User: The target is an aldehyde-activating protein from Alphaproteobacteria.

Target sequence: MSHPVKGQCLCGATKFAVTLKNSDVDACHCAMCRSWSAGPFMGVVATSGPEFEDEASVGIYRSSEWAERVFCKNCGSAIAWRMADGQGHVAISAGTVPLPDDAKLTLQVFIDQKPEFYSFAEKTKEMTGPELIAAFSGGEGA

Starting minibinder: GGLRTLREFRKMSPGERREARELAADMLGYYMHNEQMTPRDARLIAKAMLKSPYLSRREKRELRRFLRENAGSKHFTALVFSFIYRLLRQ

Modelled complex:
């Protein structure tokens, strides 16, 4: 069963509560996430929240028709990528919330967009953009 | 890898099927981080979902209707992603 945890930005001005699906960390190597995060966006999936204690320092960048990138206006910390409709997928920056000592990097997406100058040592599932699409095609012979 | 074939999906318990749909929703969510996607990309994902084991026959009919009703929308990409995500989570 999941319960809320508390997270915050680097400077502490932006504090929030969030319920995580689990402690699995995922990395997104797409160009937009790398531009935002100075590396892959390392996220954990939320099932509810973030619920901010005080929105004064909460920055929101509407990065596309369907997404918002949430950050602290005071220190610039990336907080969350979320669907803009308020009902959809939410990924919380793994560095802003407490995770158990046994939390693991379990998935890397858009591995085909990862620059060659870094790699993670962990053996994880890796998916390209096309492989993510193909994952939805589970039927035989269609 | 993963739960990708209809034969594999049919062998699952109802609980395992729910977990497979949640995984599909998570994968869609990660795909949406690439916000440079176009209506063509949305159509490719919709076609994949219509072939997938993750949606019921009724949900596939709903998706086909949704695609027809929104085909000319300038918000097509966002609408399709949001709709598919909600189907997987219901």
């Amino acid at each position: 069963m999941s319960h809320p945890v508390k997270g915050q930005c680097l400077c502490g001005a932006t504090k929030f509560a969030v319920t995580l699906k689990n402690s699995d960390v995922d990395a997104c190597h797409c160009a937009m996430c790398r531009s935002w995060s100075a590396g892959p966006f390392m996220g954990v999936v939320a099932t509810s929240g973030p619920e901010f204690e005080d929105e004064a320092s909460v920055g929101i960048y509407r990065s596309s028709e369907w997404a918002e990138r949430v950050f602290c206006k005071n220190c610039g910390s990336a907080i969350a990528w979320r669907m803009a409709d308020g009902q959809g997928h939410v990924a919380i920056s793994a560095g802003t919330v407490p995770l158990p000592d046994d939390a693991k990097l379990t998935l890397q997406v858009f591995i085909d967009q990862k620059p060659e100058f870094y790699s993670f040592a962990e053996k994880t599932k890796e998916m390209t953009g096309p492989e993510l699409i193909a994952a939805f095609s589970g039927g035989e012979g269609a | 890898g993963g739960l990708r074939t209809l034969r594999e999906f049919r062998k699952m318990s109802p609980g395992e099927r729910r977990e497979a749909r949640e995984l599909a929703a998570d994968m869609l969510g990660y795909y949406m981080h690439n916000e440079q996607m176009t209506p063509r990309d949305a159509r490719l994902i919709a076609k994949a979902m219509l072939k997938s084991p993750y949606l019921s026959r009724r949900e596939k009919r709903e998706l086909r209707r949704f695609l027809r009703e929104n085909a000319g929308s300038k918000h097509f990409t966002a609408l399709v992603f949001s709709f598919i995500y909600r189907l997987l989570r219901q």

All structures and outcomes here are computed predictions, plausible but unconfirmed by measurement.

What does the binder substitution N34S do?

Reply: It comes out far ahead of the start in the prediction and becomes the reference. Serine rests against target F110, just as asparagine does, so the local contacts don't explain the gain. Elsewhere, binder M27, Y31 and M49 pick up contacts along target A135 to S137, while binder L6 loses its backbone hydrogen bond to target G138.

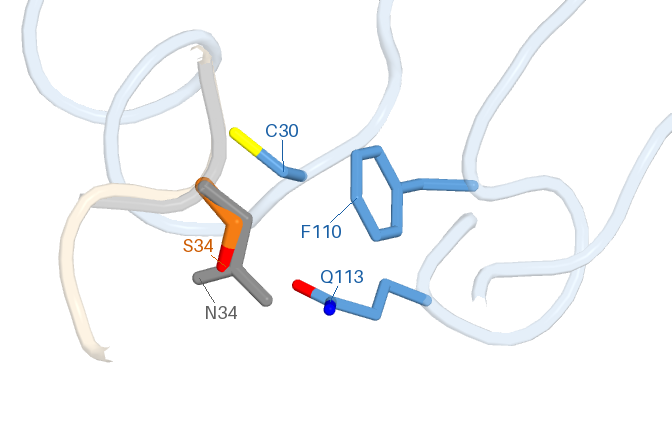
N34S beside target C30, F110 and Q113, with the old side chain gray, the new one orange and target residues blue. Dashes in these pictures mark polar contacts in a single prediction; only those that persist from model to model count as bonds in the text.

User: What about Y54N with F81Y?

Reply: The pair scores far below the reference. Binder Y54 lies against target F136, S137 and G138, a stretch that asparagine only grazes. Binder F81 packs against target W66, whereas tyrosine finds no stable partner. Either lost aromatic contact could be responsible.

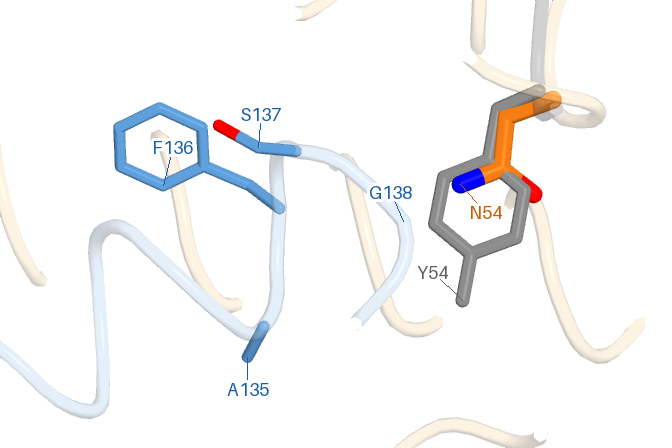
Y54N with target A135, F136, S137 and G138.

User: And Y31L with A48H?

Reply: This step is predicted to impair binding greatly. Leucine keeps target F110, L132 and I133 but gives up F136. Histidine reaches target I133, F136 and S137, where alanine hardly touches. A polar ring may suit that largely nonpolar patch poorly, though neither substitution is isolated.

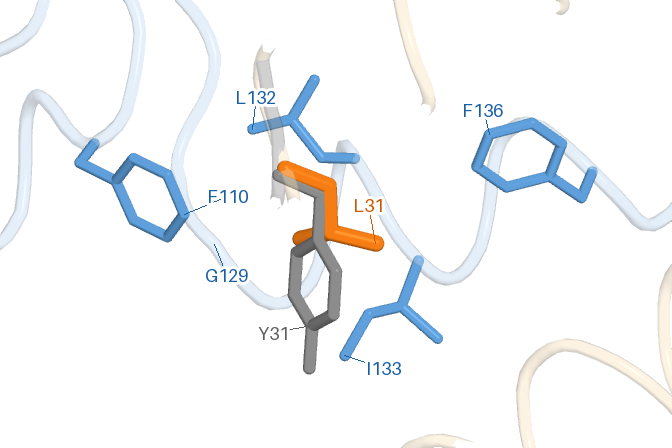
Y31L among target F110, G129, L132, I133 and F136.

User: How do D26L, M27V, Y31L and E35N fare together?

Reply: They fall far behind in the prediction. Binder E35 forms hydrogen bonds with target S63, S64 and W81 and a salt bridge with R69; asparagine retains only packing against target M32. Binder D26's salt bridge to target K21 also goes, and V27 reaches less surface than methionine. The lost polar network is a plausible cause, but the effects can't be separated.

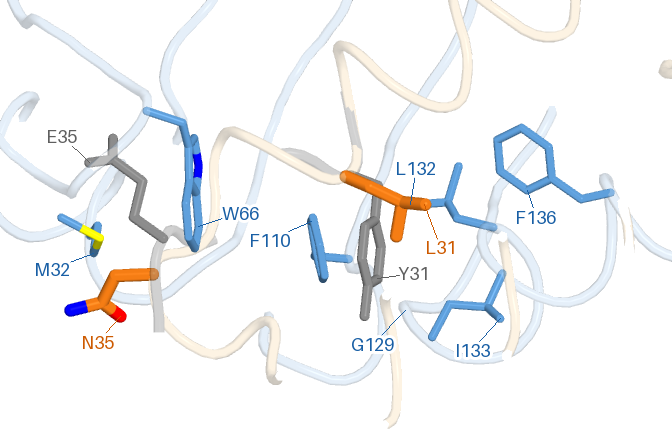
E35N and Y31L with target M32, W66, F110, L132, I133 and F136.

User: What happens with M37F and K74I?

Reply: The design scores far below the reference. Binder position 37 still meets target W66, and position 74 still just brushes target E65, leaving the drop unexplained.

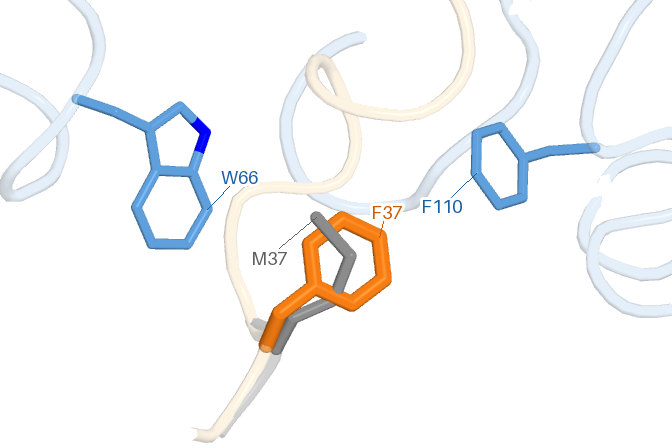
M37F near target W66 and F110.

User: What about Y30I, Y31L, S34N and I45L?

Reply: This combination is predicted to improve binding and becomes the reference. Binder I30 keeps packing against target D26 and V109 but loses tyrosine's hydrogen bond and wider reach. Binder L31 lets go of target F136, L45 keeps that contact, and N34 adds target C30. Binder L3 now meets target A135 and F136, and the backbone bond to target G138 returns.

No single substitution earns the credit. The set reverses N34S and includes Y31L from two losing steps, so a group's outcome says little about each member.

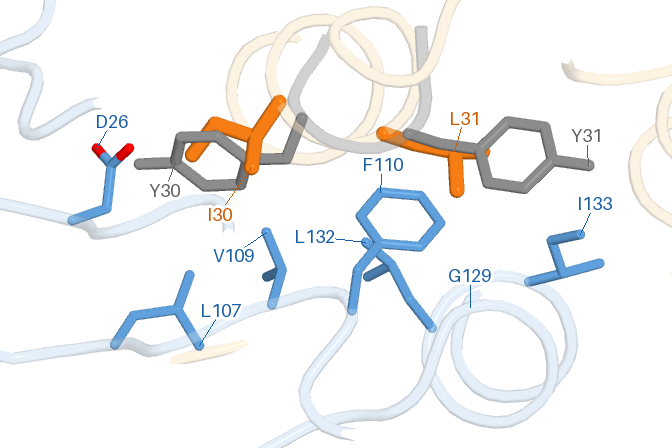
Y30I and Y31L with target D26, L107, V109, F110, L132 and I133.

User: How about L6H with Y85I?

Reply: The prediction is about level, so the reference stays. Histidine keeps the backbone bond to target G138, packs there and adds a hydrogen bond to the S137 backbone. Isoleucine keeps target M83 but loses tyrosine's contacts with G88 and H89, including a hydrogen bond. Gain and loss may cancel.

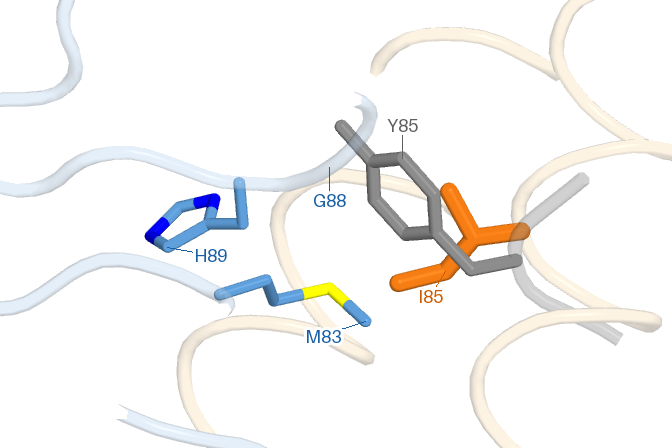
Y85I beside target M83, G88 and H89.

User: And D26N, L31V, P53D and Y54F?

Reply: They come out behind in the prediction. Neutral asparagine forfeits the salt bridge to target K21, and the shorter valine keeps target L132 but loses F110 and I133. Binder F54 settles against target F136, while binder D53 has no lasting contact and L3 and L6 lose theirs. Several of these losses may contribute.

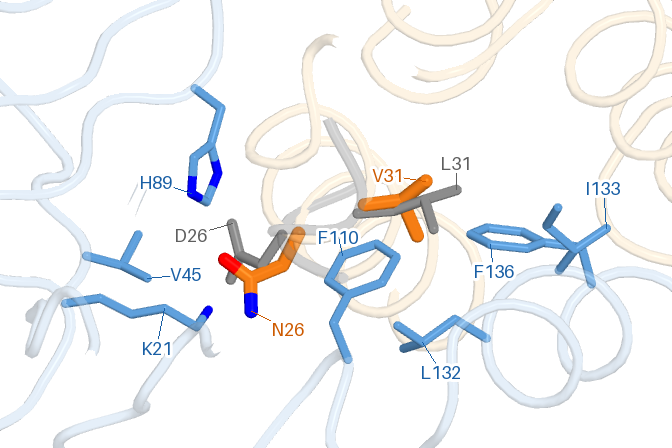
L31V and D26N with target K21, V45, H89, F110, L132 and I133.

User: What does S82M do alone?

Reply: Predicted binding is essentially unchanged, and the substitution is not kept. Serine skims target M83, while methionine packs against both M83 and W66. Extra nonpolar contact need not bring a benefit.

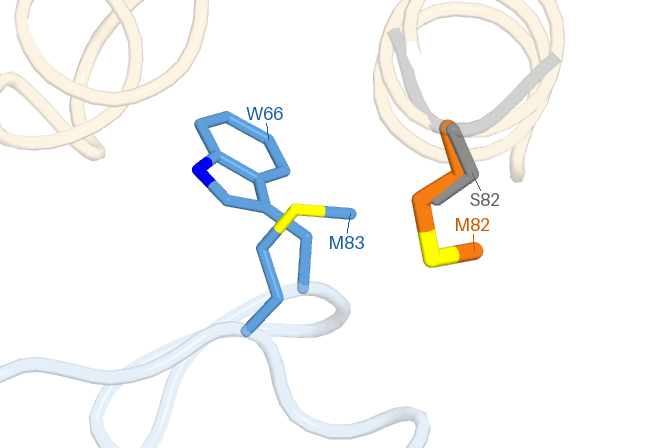
S82M next to target W66 and M83.

User: What about L6K with L23D?

Reply: This pair scores above the reference and replaces it. Aspartate forms a salt bridge with target K21, which leucine only grazes. Lysine preserves the backbone bond to target G138 and adds packing there, although binder M27 loses target L132. The new charge pair is a reasonable explanation, but either substitution could be helping.

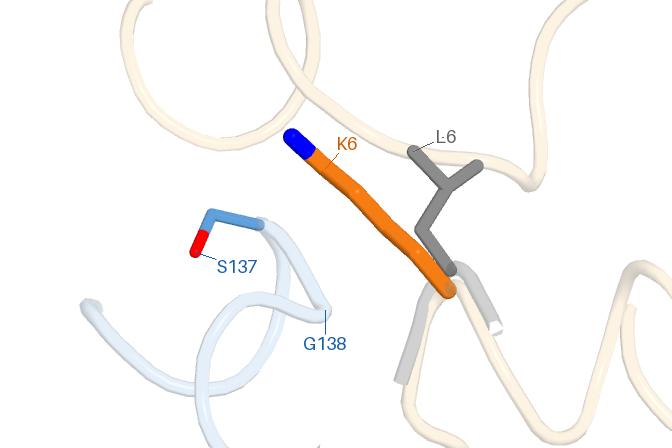
L6K alongside target S137 and G138.

User: How do L3A, D23E, I30L and S52D fare?

Reply: Together they are predicted to impair binding. Alanine loses target A135 and F136, and glutamate, despite its unchanged charge, loses the bridge to target K21. Binder L30 keeps isoleucine's partners and D52 adds target F136, but binder K6 loses its backbone bond. The losses at binder positions 3, 6 and 23 seem the likeliest causes.

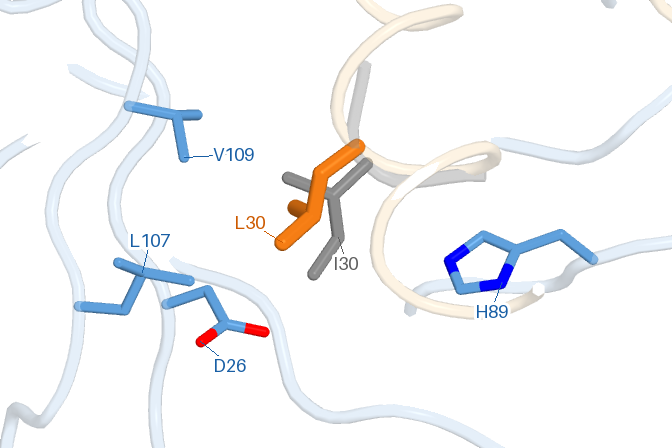
I30L with target D26, H89, L107 and V109.

User: And D41G with K74R?

Reply: This step scores on a par with the reference, which stands. Before and after, binder positions 41 and 74 make only glancing contact with target I133 and E65, respectively.

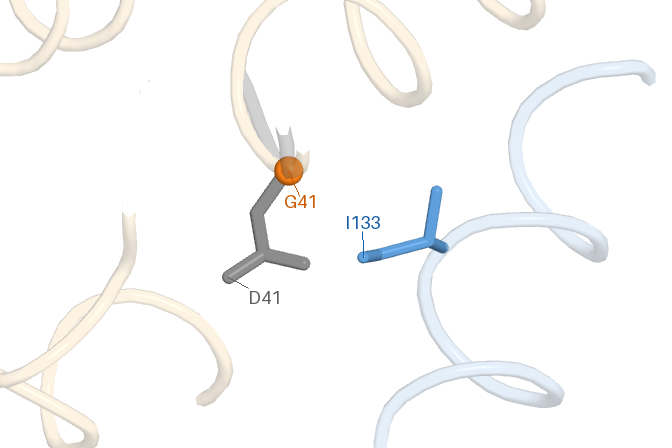
D41G near target I133.

User: What does L3D do?

Reply: It lands behind the reference in the prediction. Leucine's packing against target A135 and F136 disappears, and binder T5 takes over from K6 at target G138. As a lone substitution, it suggests that this nonpolar patch favors a hydrophobic side chain over a short, charged one.

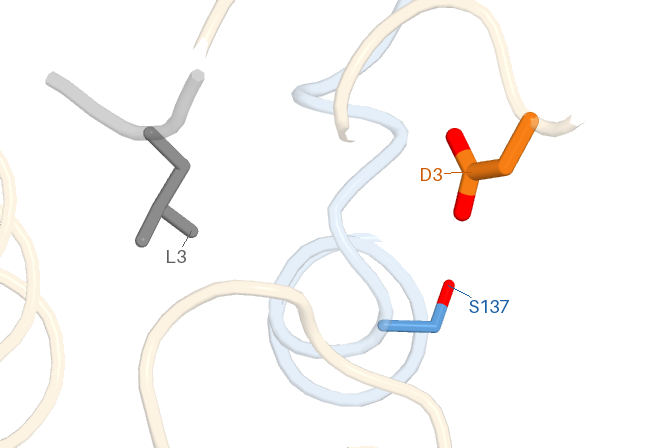
L3D near target S137, with the old binder laid onto the new pose.

User: What about L3Y with F81L?

Reply: The prediction barely moves, so neither is carried forward. Tyrosine retains target A135 and F136, adds M127 and L132, and hydrogen bonds to the L132 backbone. Binder L81 still meets target W66. Contacts lost by binder H33, N34 and M37 may offset the additions.

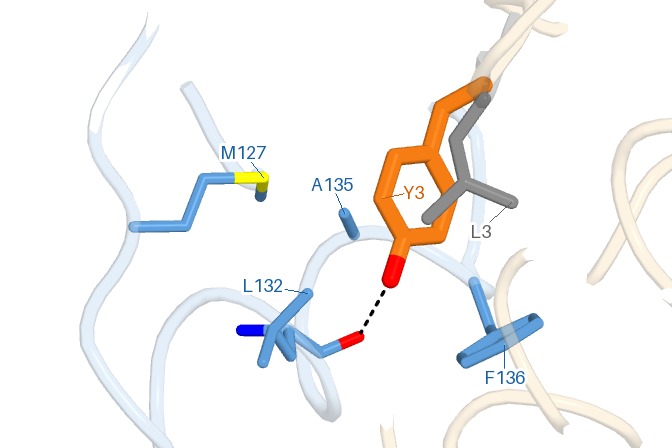
L3Y among target M127, L132, A135 and F136.

User: And R7N?

Reply: It scores about the same as the reference and is not kept. Neither side chain engages the target consistently.

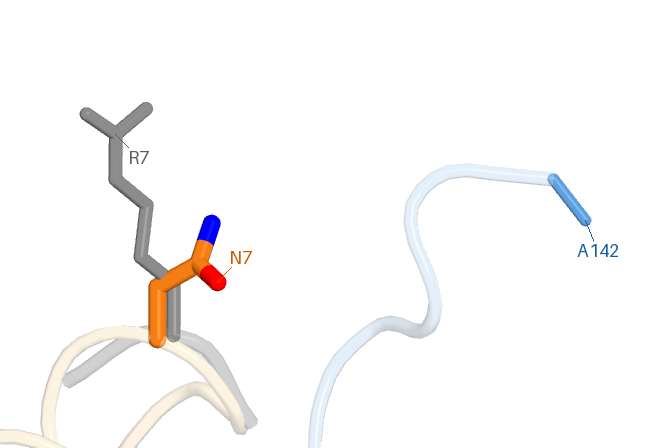
R7N shown with target A142.

User: How about R7I with H33M?

Reply: Predicted binding holds steady, and the reference remains. Binder position 7 still has no stable partner. Methionine loses target C28 but keeps histidine's packing against C33, F41 and W81, along with the backbone hydrogen bond to R69. The ring itself therefore seems dispensable.

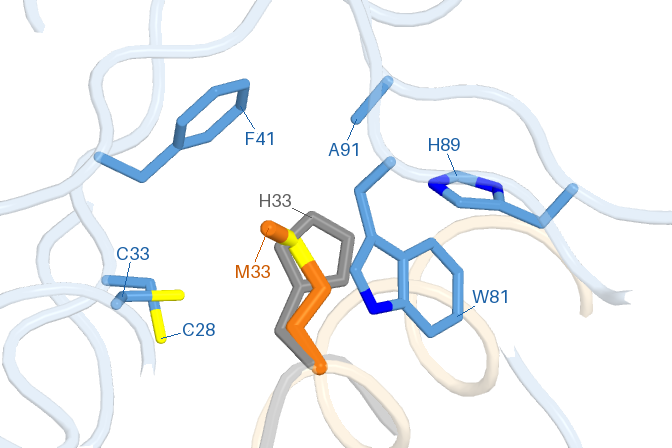
H33M with target C28, C33, F41, W81, H89 and A91.

User: Which design is best overall?

Reply: The reference established by L6K and L23D, which comes out far ahead of the start in the prediction. It carries L6K, L23D, Y30I, Y31L and I45L, with position 34 back to asparagine.

Final sequence: GGLRTKREFRKMSPGERREAREDAADMLGILMHNEQMTPRDARLLAKAMLKSPYLSRREKRELRRFLRENAGSKHFTALVFSFIYRLLRQ

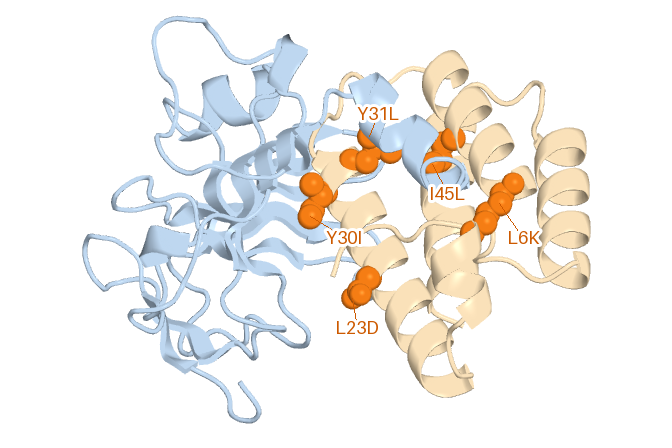
The final complex, with the target pale blue, the binder pale orange and side chains that differ from the start as orange spheres.

User: What does this target want from a binder?

Reply: The predictions favor nonpolar side chains at binder positions 3, 27, 28, 30, 31 and 45, covering target L107, V109, F110 and the helix around F136. Binder M32, M37 and F81 cover target W66, and position 33 accepts histidine or methionine. They also favor keeping binder E35 in its polar network with target S63, S64, R69 and W81, and aspartates at binder positions 23 and 26 facing target K21.

The clearest thing to avoid is aspartate at binder position 3. Combined substitutions argue more tentatively against removing the acids that form salt bridges, shrinking positions 3, 27 or 31 to alanine or valine, or introducing M37F, A48H, Y54N, K74I or F81Y. Preserving the existing packing and charge pairs appears to matter more than simply adding contacts.